The target is a phage tail protein from Bacillaceae. Its site spans exposed strands, neighbouring loops and a helical surface, and the binder is an antibody Fv.

Target sequence: MSKLRETILNIKDIKIEKVFVPEWNVEVEVRGLSGAARNRILSKAIDNKGNINFDAMYPDLIVASLFDPELNEPIFKPEVRDAINAKSGKALERISRVAMKLSGLDDGQIDEKVKN

Starting Fv: VH: EVKLHQSGAELVNPGASVKISCKAPGYNSSNHSDEWVKQRPGHGLEWIGEIKPSKGKTNYNEKFKDKATFTADTSSNTAYMQLSSLTSDDSAVYYCAKGRFYYWGQGTTVTVSS VL: DIELTQSPSSMYASLGERVTITCKASQDIGYSLNWFQQKPGKSPKTLIYHFGLRADGVPSRFSGSGSGQDYSLIISSLEFEDMGIYYCLQLVQYPKTFGGGTKLELK

This is the structural model for those sequences.
Amino acid sequence: MSKLRETILNIKDIKIEKVFVPEWNVEVEVRGLSGAARNRILSKAIDNKGNINFDAMYPDLIVASLFDPELNEPIFKPEVRDAINAKSGKALERISRVAMKLSGLDDGQIDEKVKN
Amino acid sequence: EVKLHQSGAELVNPGASVKISCKAPGYNSSNHSDEWVKQRPGHGLEWIGEIKPSKGKTNYNEKFKDKATFTADTSSNTAYMQLSSLTSDDSAVYYCAKGRFYYWGQGTTVTVSS
Amino acid sequence: DIELTQSPSSMYASLGERVTITCKASQDIGYSLNWFQQKPGKSPKTLIYHFGLRADGVPSRFSGSGSGQDYSLIISSLEFEDMGIYYCLQLVQYPKTFGGGTKLELK
């Protein structure tokens, strides 16, 4: 059995950050996306012309990335995507930017500051 | 908009205790901590500690663990800090904060008479 | 304990000037650094929280940046109302710690 295989598979390499959401008056845990989740979300958000549909992307990001910091489990199930889209656009955008940053999808300024 | 309301100024004798309240109407039953901060005149800010009201879990700055005691009353959305065995070094403005310090109370001045 | 060293401790600046206030951490603190403004006789007011996020009602001339151990608060064009004392705070490790403050005065 490869020691490298076991090492890689056992490492927790997903970044996690606690974030206060003023609009909701709660603290949430935002986690970076797995490779599979990242690919699934991006594939769904890109239209036939190569444009990104942020309205479709934000709910999927929120469902995949938002965790209860006390229960260590997802806050939302996929079935509530439409209910999430009805929430404050400012709050959704803010959380989605954090999730994208932790997933390596954000602009270089934030990525550079995180690495340092 | 959340507003944190602290109890009024206190003038107390050395060796006494004082209990400061911090009420957060409309902020109740949240999953984040009530924070307590000390500021002496002309000095910076010092973190005293925190209490998470839902579970009563506390974390104290070691510097204040024998000075401060936190409690919370979830039914009234009020957090409390008791300061004991007061000395002149305890004369300060004390703040509460919530939401990972996003919101701050107006401060409570405690003056320990000499 | 994580020590936050603010620089400068005080400064004078002119209206319209770009102002930079720094906060240096004794170790890598990631994203959990807040910036506050305190005016005389008032409680602290949150300017910047987590990930350089600007709090509601804070003018767009305020921004936060940083990497690793070096963080900055930037005022792109100083206004008269920006005078006061600025503090940073780390939320990564207990005990939570504040910087020593930077007093900003109009020149």

All structures and binding changes here are computed predictions, not experimental observations. Numbering is sequential along each chain. Binder residues are marked heavy or light, and all others are the target's. Each variant is compared with the baseline, the best design so far.

Heavy Asn31 in CDR-H1 lies against Glu27 and hydrogen-bonds to its backbone, while heavy Ser54 in CDR-H2 grazes Glu70. Would heavy N31E and S54D make the binder better?

Result: Probably not; it looks far worse, with no reliable pose. Both mutations put acids near target glutamates, so repulsion is a plausible cause.

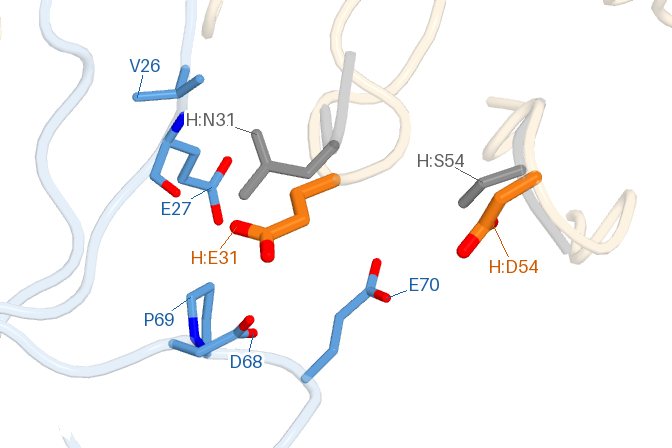
Heavy N31E and S54D overlaid on the baseline pose near Glu27 and Glu70, with old side chains gray, new ones orange and target residues blue. In every panel, a dashed line is a polar contact in that particular model; some don't hold up in repeat predictions, and the text doesn't count them.

Heavy Gly99 in CDR-H3 just brushes Phe20. What does heavy G99F do to affinity?

Result: It sharply reduces predicted affinity, and the complex becomes uncertain. There may be no room for a ring here.

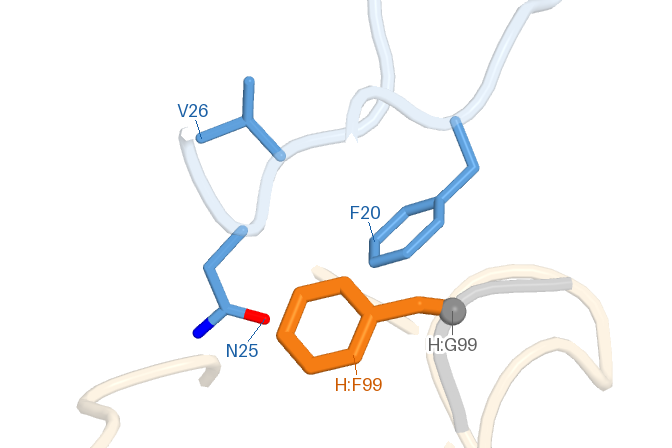
Heavy G99F overlaid on the baseline pose near Phe20, Asn25 and Val26.

Heavy Tyr102 in CDR-H3 rests on Phe20 and Pro22. Is heavy Y102W neutral for binding?

Result: No, it is predicted to be very detrimental. No dependable pose emerges, perhaps because the larger indole cannot fit against these two rings.

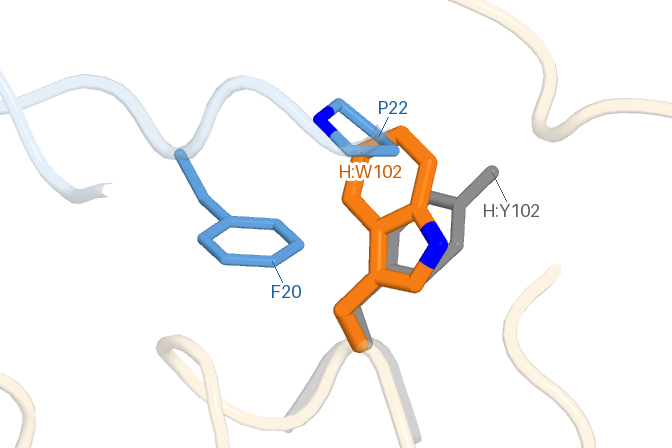
Heavy Y102W overlaid on the baseline pose beside Phe20 and Pro22.

In CDR-L1, light Tyr31 contacts Glu17, Lys101 and Leu102, and light Ser32 grazes Glu17. Would light Y31L and S32Y improve the binder?

Result: Probably not; it looks much worse and cannot be placed reliably. Losing a broad aromatic surface, crowding its neighbour, or both could be responsible.

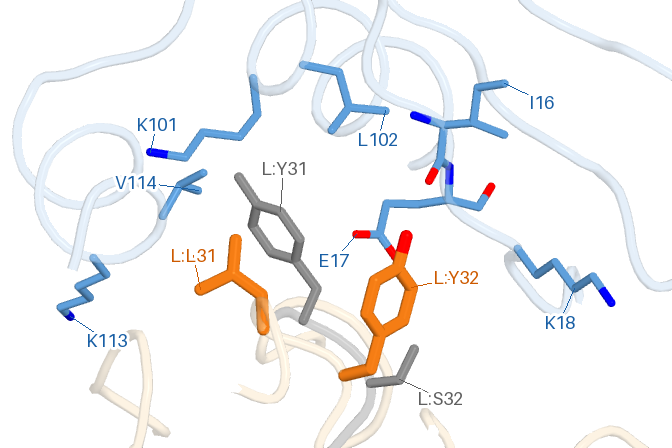
Light Y31L and S32Y overlaid on the baseline pose near Glu17, Lys101 and Leu102.

Heavy Gly99 and light Ser32 lightly touch Phe20 and Glu17, respectively. How do heavy G99N and light S32R affect affinity?

Result: Predicted affinity falls steeply, leaving no trustworthy pose. Both small residues grow, so either could crowd the interface.

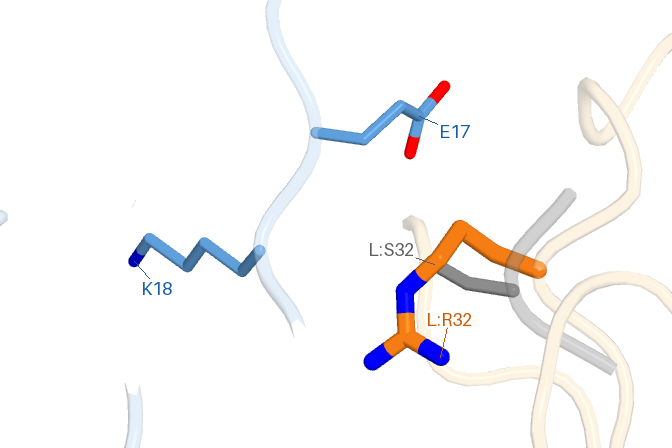
Light S32R overlaid on the baseline pose near Glu17 and Lys18.

Light Val92 and light Tyr94 in CDR-L3 make no consistent target contact. Are light V92L and Y94S together neutral?

Result: No, they are predicted to be beneficial, and both enter the baseline. Neither new residue steadily touches the target, so the contacts leave the gain unexplained.

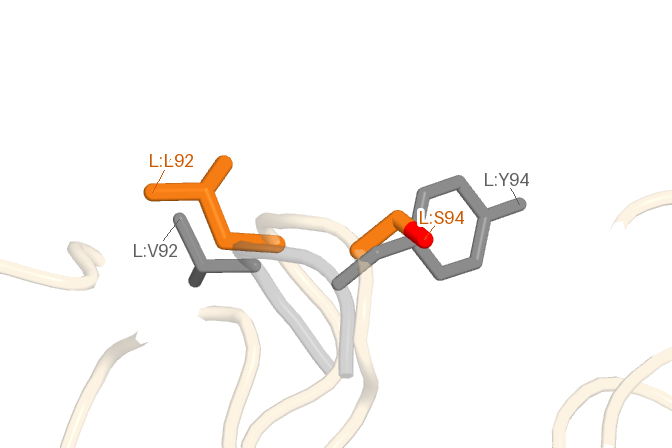
Light V92L and Y94S, with no target residue close enough to draw.

Heavy Tyr27 in CDR-H1 brushes Asn25, while light Tyr49 in the framework contacts Pro22 and hydrogen-bonds to Arg94. Would heavy Y27W with light Y49R help?

Result: Probably not; it looks far worse, and the pose is unresolved. An arginine facing Arg94 may be repelled, though the tryptophan could also contribute.

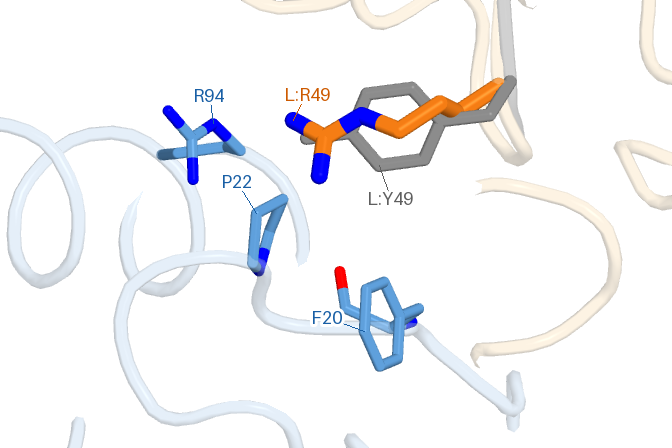
Light Y49R overlaid on the baseline pose near Pro22 and Arg94.

Heavy Arg100 in CDR-H3 lies against Lys18, Phe20 and Glu27, and heavy Tyr27 still brushes Asn25. What do heavy Y27F and R100E do to affinity?

Result: They greatly reduce predicted affinity, with no convincing pose. An acid beside Glu27 is the likelier culprit, but its effect is not isolated.

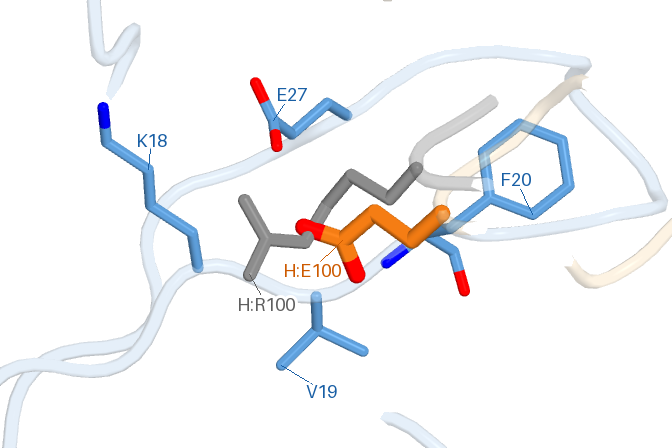
Heavy R100E with Lys18, Val19, Phe20 and Glu27.

In CDR-L2, light Leu53 touches Arg94, and light Arg54 has no steady partner. Is light L53W plus R54H a neutral change?

Result: Yes, predicted binding is about the same, so the baseline stays. The tryptophan reaches Val19, Arg94 and Val98, and the histidine grazes Asn116. The pose shifts, adding contacts with Ile110 but breaking the salt bridge from light Asp56 to Lys90, so gains and losses may cancel.

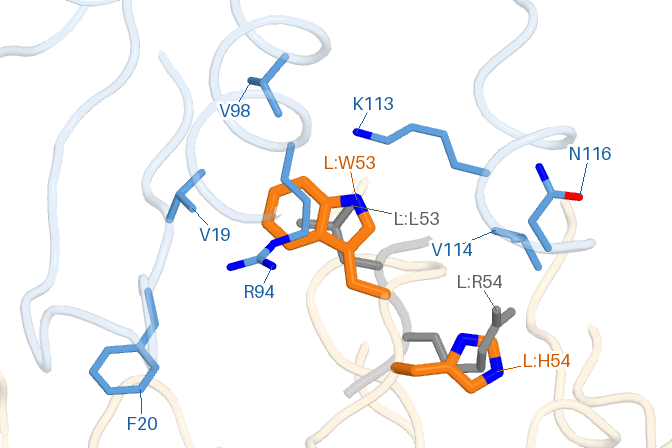
Light L53W and R54H with Val19, Arg94, Val98 and Asn116.

Heavy Arg100 contacts Lys18, Phe20 and Glu27 on the target's strands. Would heavy R100L make the binder better?

Result: Probably, yes, and it joins the baseline. Leucine keeps those contacts, adds Val19 and hydrogen-bonds to Glu27 through its backbone. As the pose shifts, the backbone of heavy Ser33 bonds to Glu27, and those of light Tyr31 and light Ser32 to Glu17, although the Lys90 salt bridge is lost. A shorter, nonpolar side chain may let the loops settle closer.

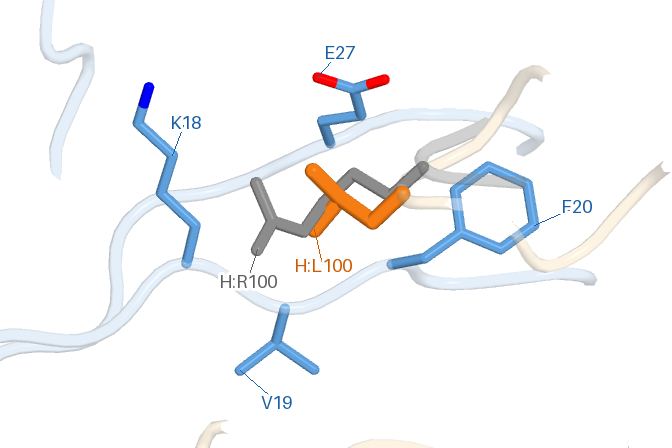
Heavy R100L with Lys18, Val19, Phe20 and Glu27.

Heavy Ser33 in CDR-H1 now bonds to Glu27 through its backbone. What does heavy S33I do to affinity?

Result: It lowers predicted affinity greatly. Isoleucine scarcely reaches Glu27, and heavy Asn31 and heavy Leu100 also lose their hydrogen bonds to that residue, though the Lys90 salt bridge returns. The branched side chain probably disrupts this network.

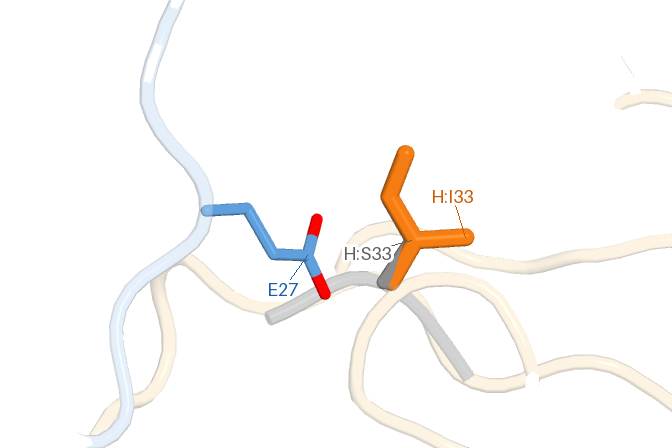
Heavy S33I beside Glu27.

Heavy Lys55 in CDR-H2 forms a salt bridge with Glu70, while light Gln93 in CDR-L3 has no lasting contact. Are heavy K55T and light Q93V neutral?

Result: Yes, the pair is predicted to be roughly neutral and is not kept. Threonine touches Glu70 without a charge pair, valine finds no steady partner, and heavy Asn31 loses its Val26 contact and Glu27 hydrogen bond. The salt bridge seems dispensable.

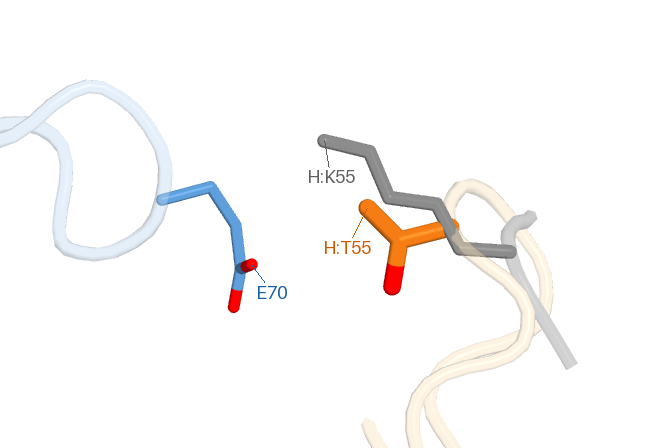
Heavy K55T beside Glu70.

Neither light Gly52 in CDR-L2 nor light Lys96 in CDR-L3 consistently touches the target. Would light G52D and K96Y improve the binder?

Result: Probably, yes, and both are carried forward. Aspartate grazes Lys101, tyrosine grazes Lys18, and light Phe51 gains contact with Lys101. A less positive surface may suit these target lysines, but neither mutation can be credited alone.

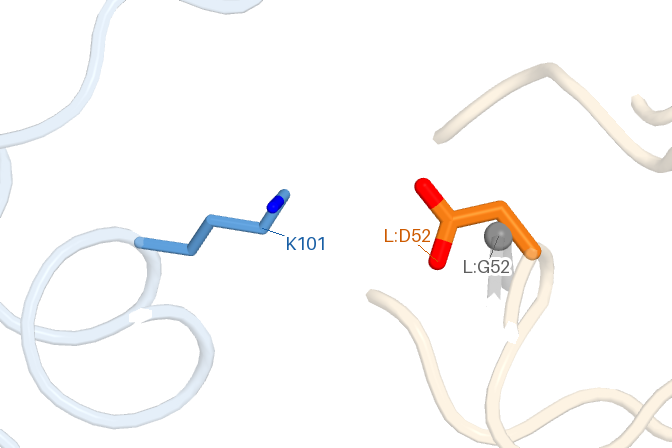
Light G52D beside Lys101.

Heavy Lys52 in CDR-H2 rests against Glu70. How does heavy K52R affect affinity?

Result: It leaves predicted affinity about the same and is not adopted. Arginine keeps the Glu70 contact and adds a salt bridge with Glu27, whose benefit may be offset by the cost of stripping water from the charges.

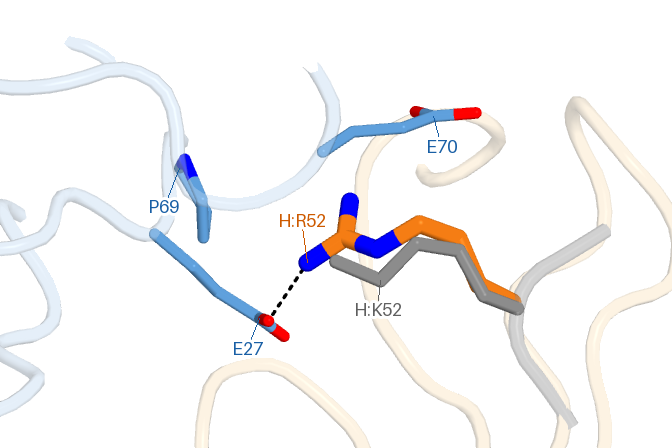
Heavy K52R with Glu27, Pro69 and Glu70.

Light Ser32 hydrogen-bonds to Glu17 through both backbone and side chain. Is light S32R alone neutral?

Result: No, it is predicted to be highly detrimental. Arginine forms a salt bridge with Glu17 and bonds to the Ile16 backbone, but its own backbone bond to Glu17 disappears. Light Tyr31 also loses its hold on Glu17 and Leu102, suggesting that the long side chain displaces the loop.

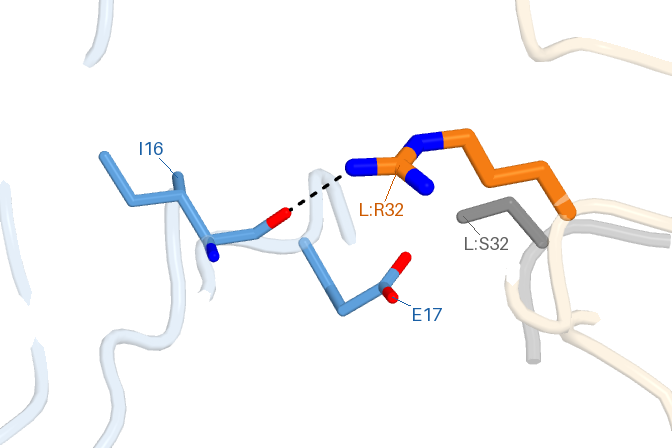
Light S32R with Ile16 and Glu17.

Heavy Tyr103 in CDR-H3 lies against Phe20, and light Gly30 in CDR-L1 skims Glu17. Would heavy Y103T with light G30A help?

Result: Probably not; it looks far worse. Threonine loses Phe20, and although alanine still skims Glu17, light Tyr31 and light Ser32 lose their backbone bonds to it. Either loss could outweigh a new hydrogen bond from light Tyr96 to Lys18.

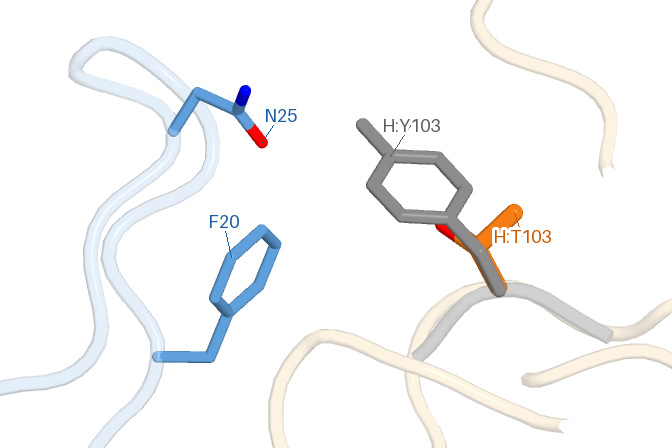
Heavy Y103T with Phe20 and Asn25.

Heavy His32 in CDR-H1 contacts Phe20, Asn25 and Glu27 and hydrogen-bonds to Asn25, while heavy Ser54 grazes Glu70. What do heavy H32N and S54K do to affinity?

Result: Predicted affinity hardly moves, and the baseline stands. Asparagine gives up Phe20 but keeps the Asn25 bonds and adds one to the Glu27 backbone. Lysine makes no steady contact, and heavy Leu100 loses its Glu27 bond. These exchanges may balance out.

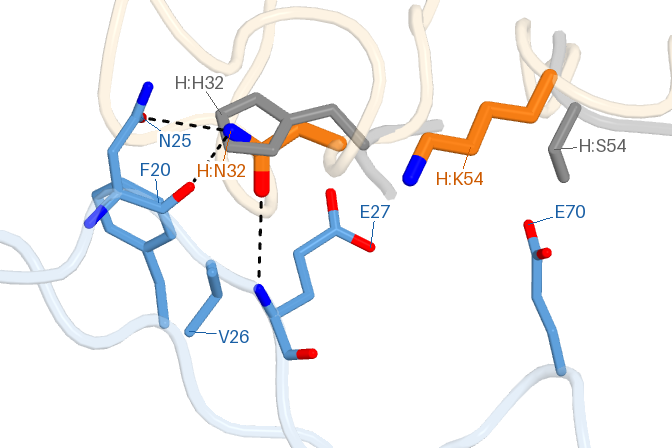
Heavy H32N and S54K with Phe20, Asn25, Glu27 and Glu70.

The best design carries heavy R100L and light G52D, V92L, Y94S and K96Y. It is predicted to bind far better than the starting Fv, with a confidently modelled interface.

Final Fv: VH: EVKLHQSGAELVNPGASVKISCKAPGYNSSNHSDEWVKQRPGHGLEWIGEIKPSKGKTNYNEKFKDKATFTADTSSNTAYMQLSSLTSDDSAVYYCAKGLFYYWGQGTTVTVSS VL: DIELTQSPSSMYASLGERVTITCKASQDIGYSLNWFQQKPGKSPKTLIYHFDLRADGVPSRFSGSGSGQDYSLIISSLEFEDMGIYYCLQLLQSPYTFGGGTKLELK

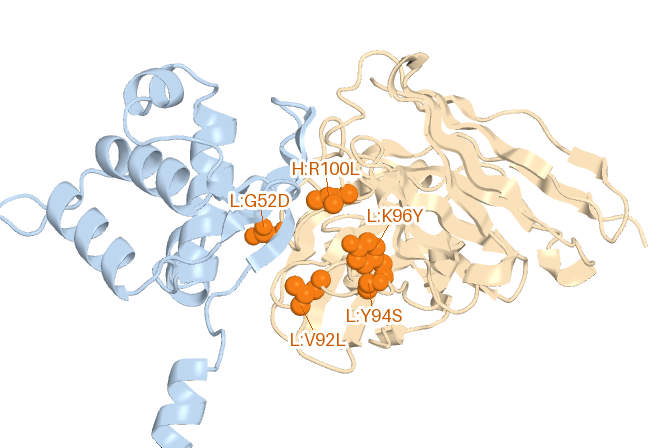
The final complex, with the target pale blue, the binder pale orange and side chains that differ from the start as orange spheres.

For this target, the predictions favor nonpolar packing around Phe20 and Pro22, with leucine at heavy 100 and tyrosines at heavy 102, heavy 103 and light 49. They also favor loop backbones close enough to bond to two glutamates: heavy Ser33, Gly99 and Leu100 at Glu27, and light Tyr31 and Ser32 at Glu17. That suggests keeping heavy 33, heavy 99 and light 32 small, light 31 aromatic against the helix, and heavy 32 able to hydrogen-bond to Asn25. The light-chain pairs Leu92 with Ser94 and Asp52 with Tyr96 are favored too, though their individual contributions are unknown.

The predictions argue against bulk at the small positions, tryptophan at heavy 102 and, more tentatively, like charges facing Glu27, Glu70 or Arg94. An added salt bridge brings no predicted gain here, and is a poor trade when it costs backbone hydrogen bonds.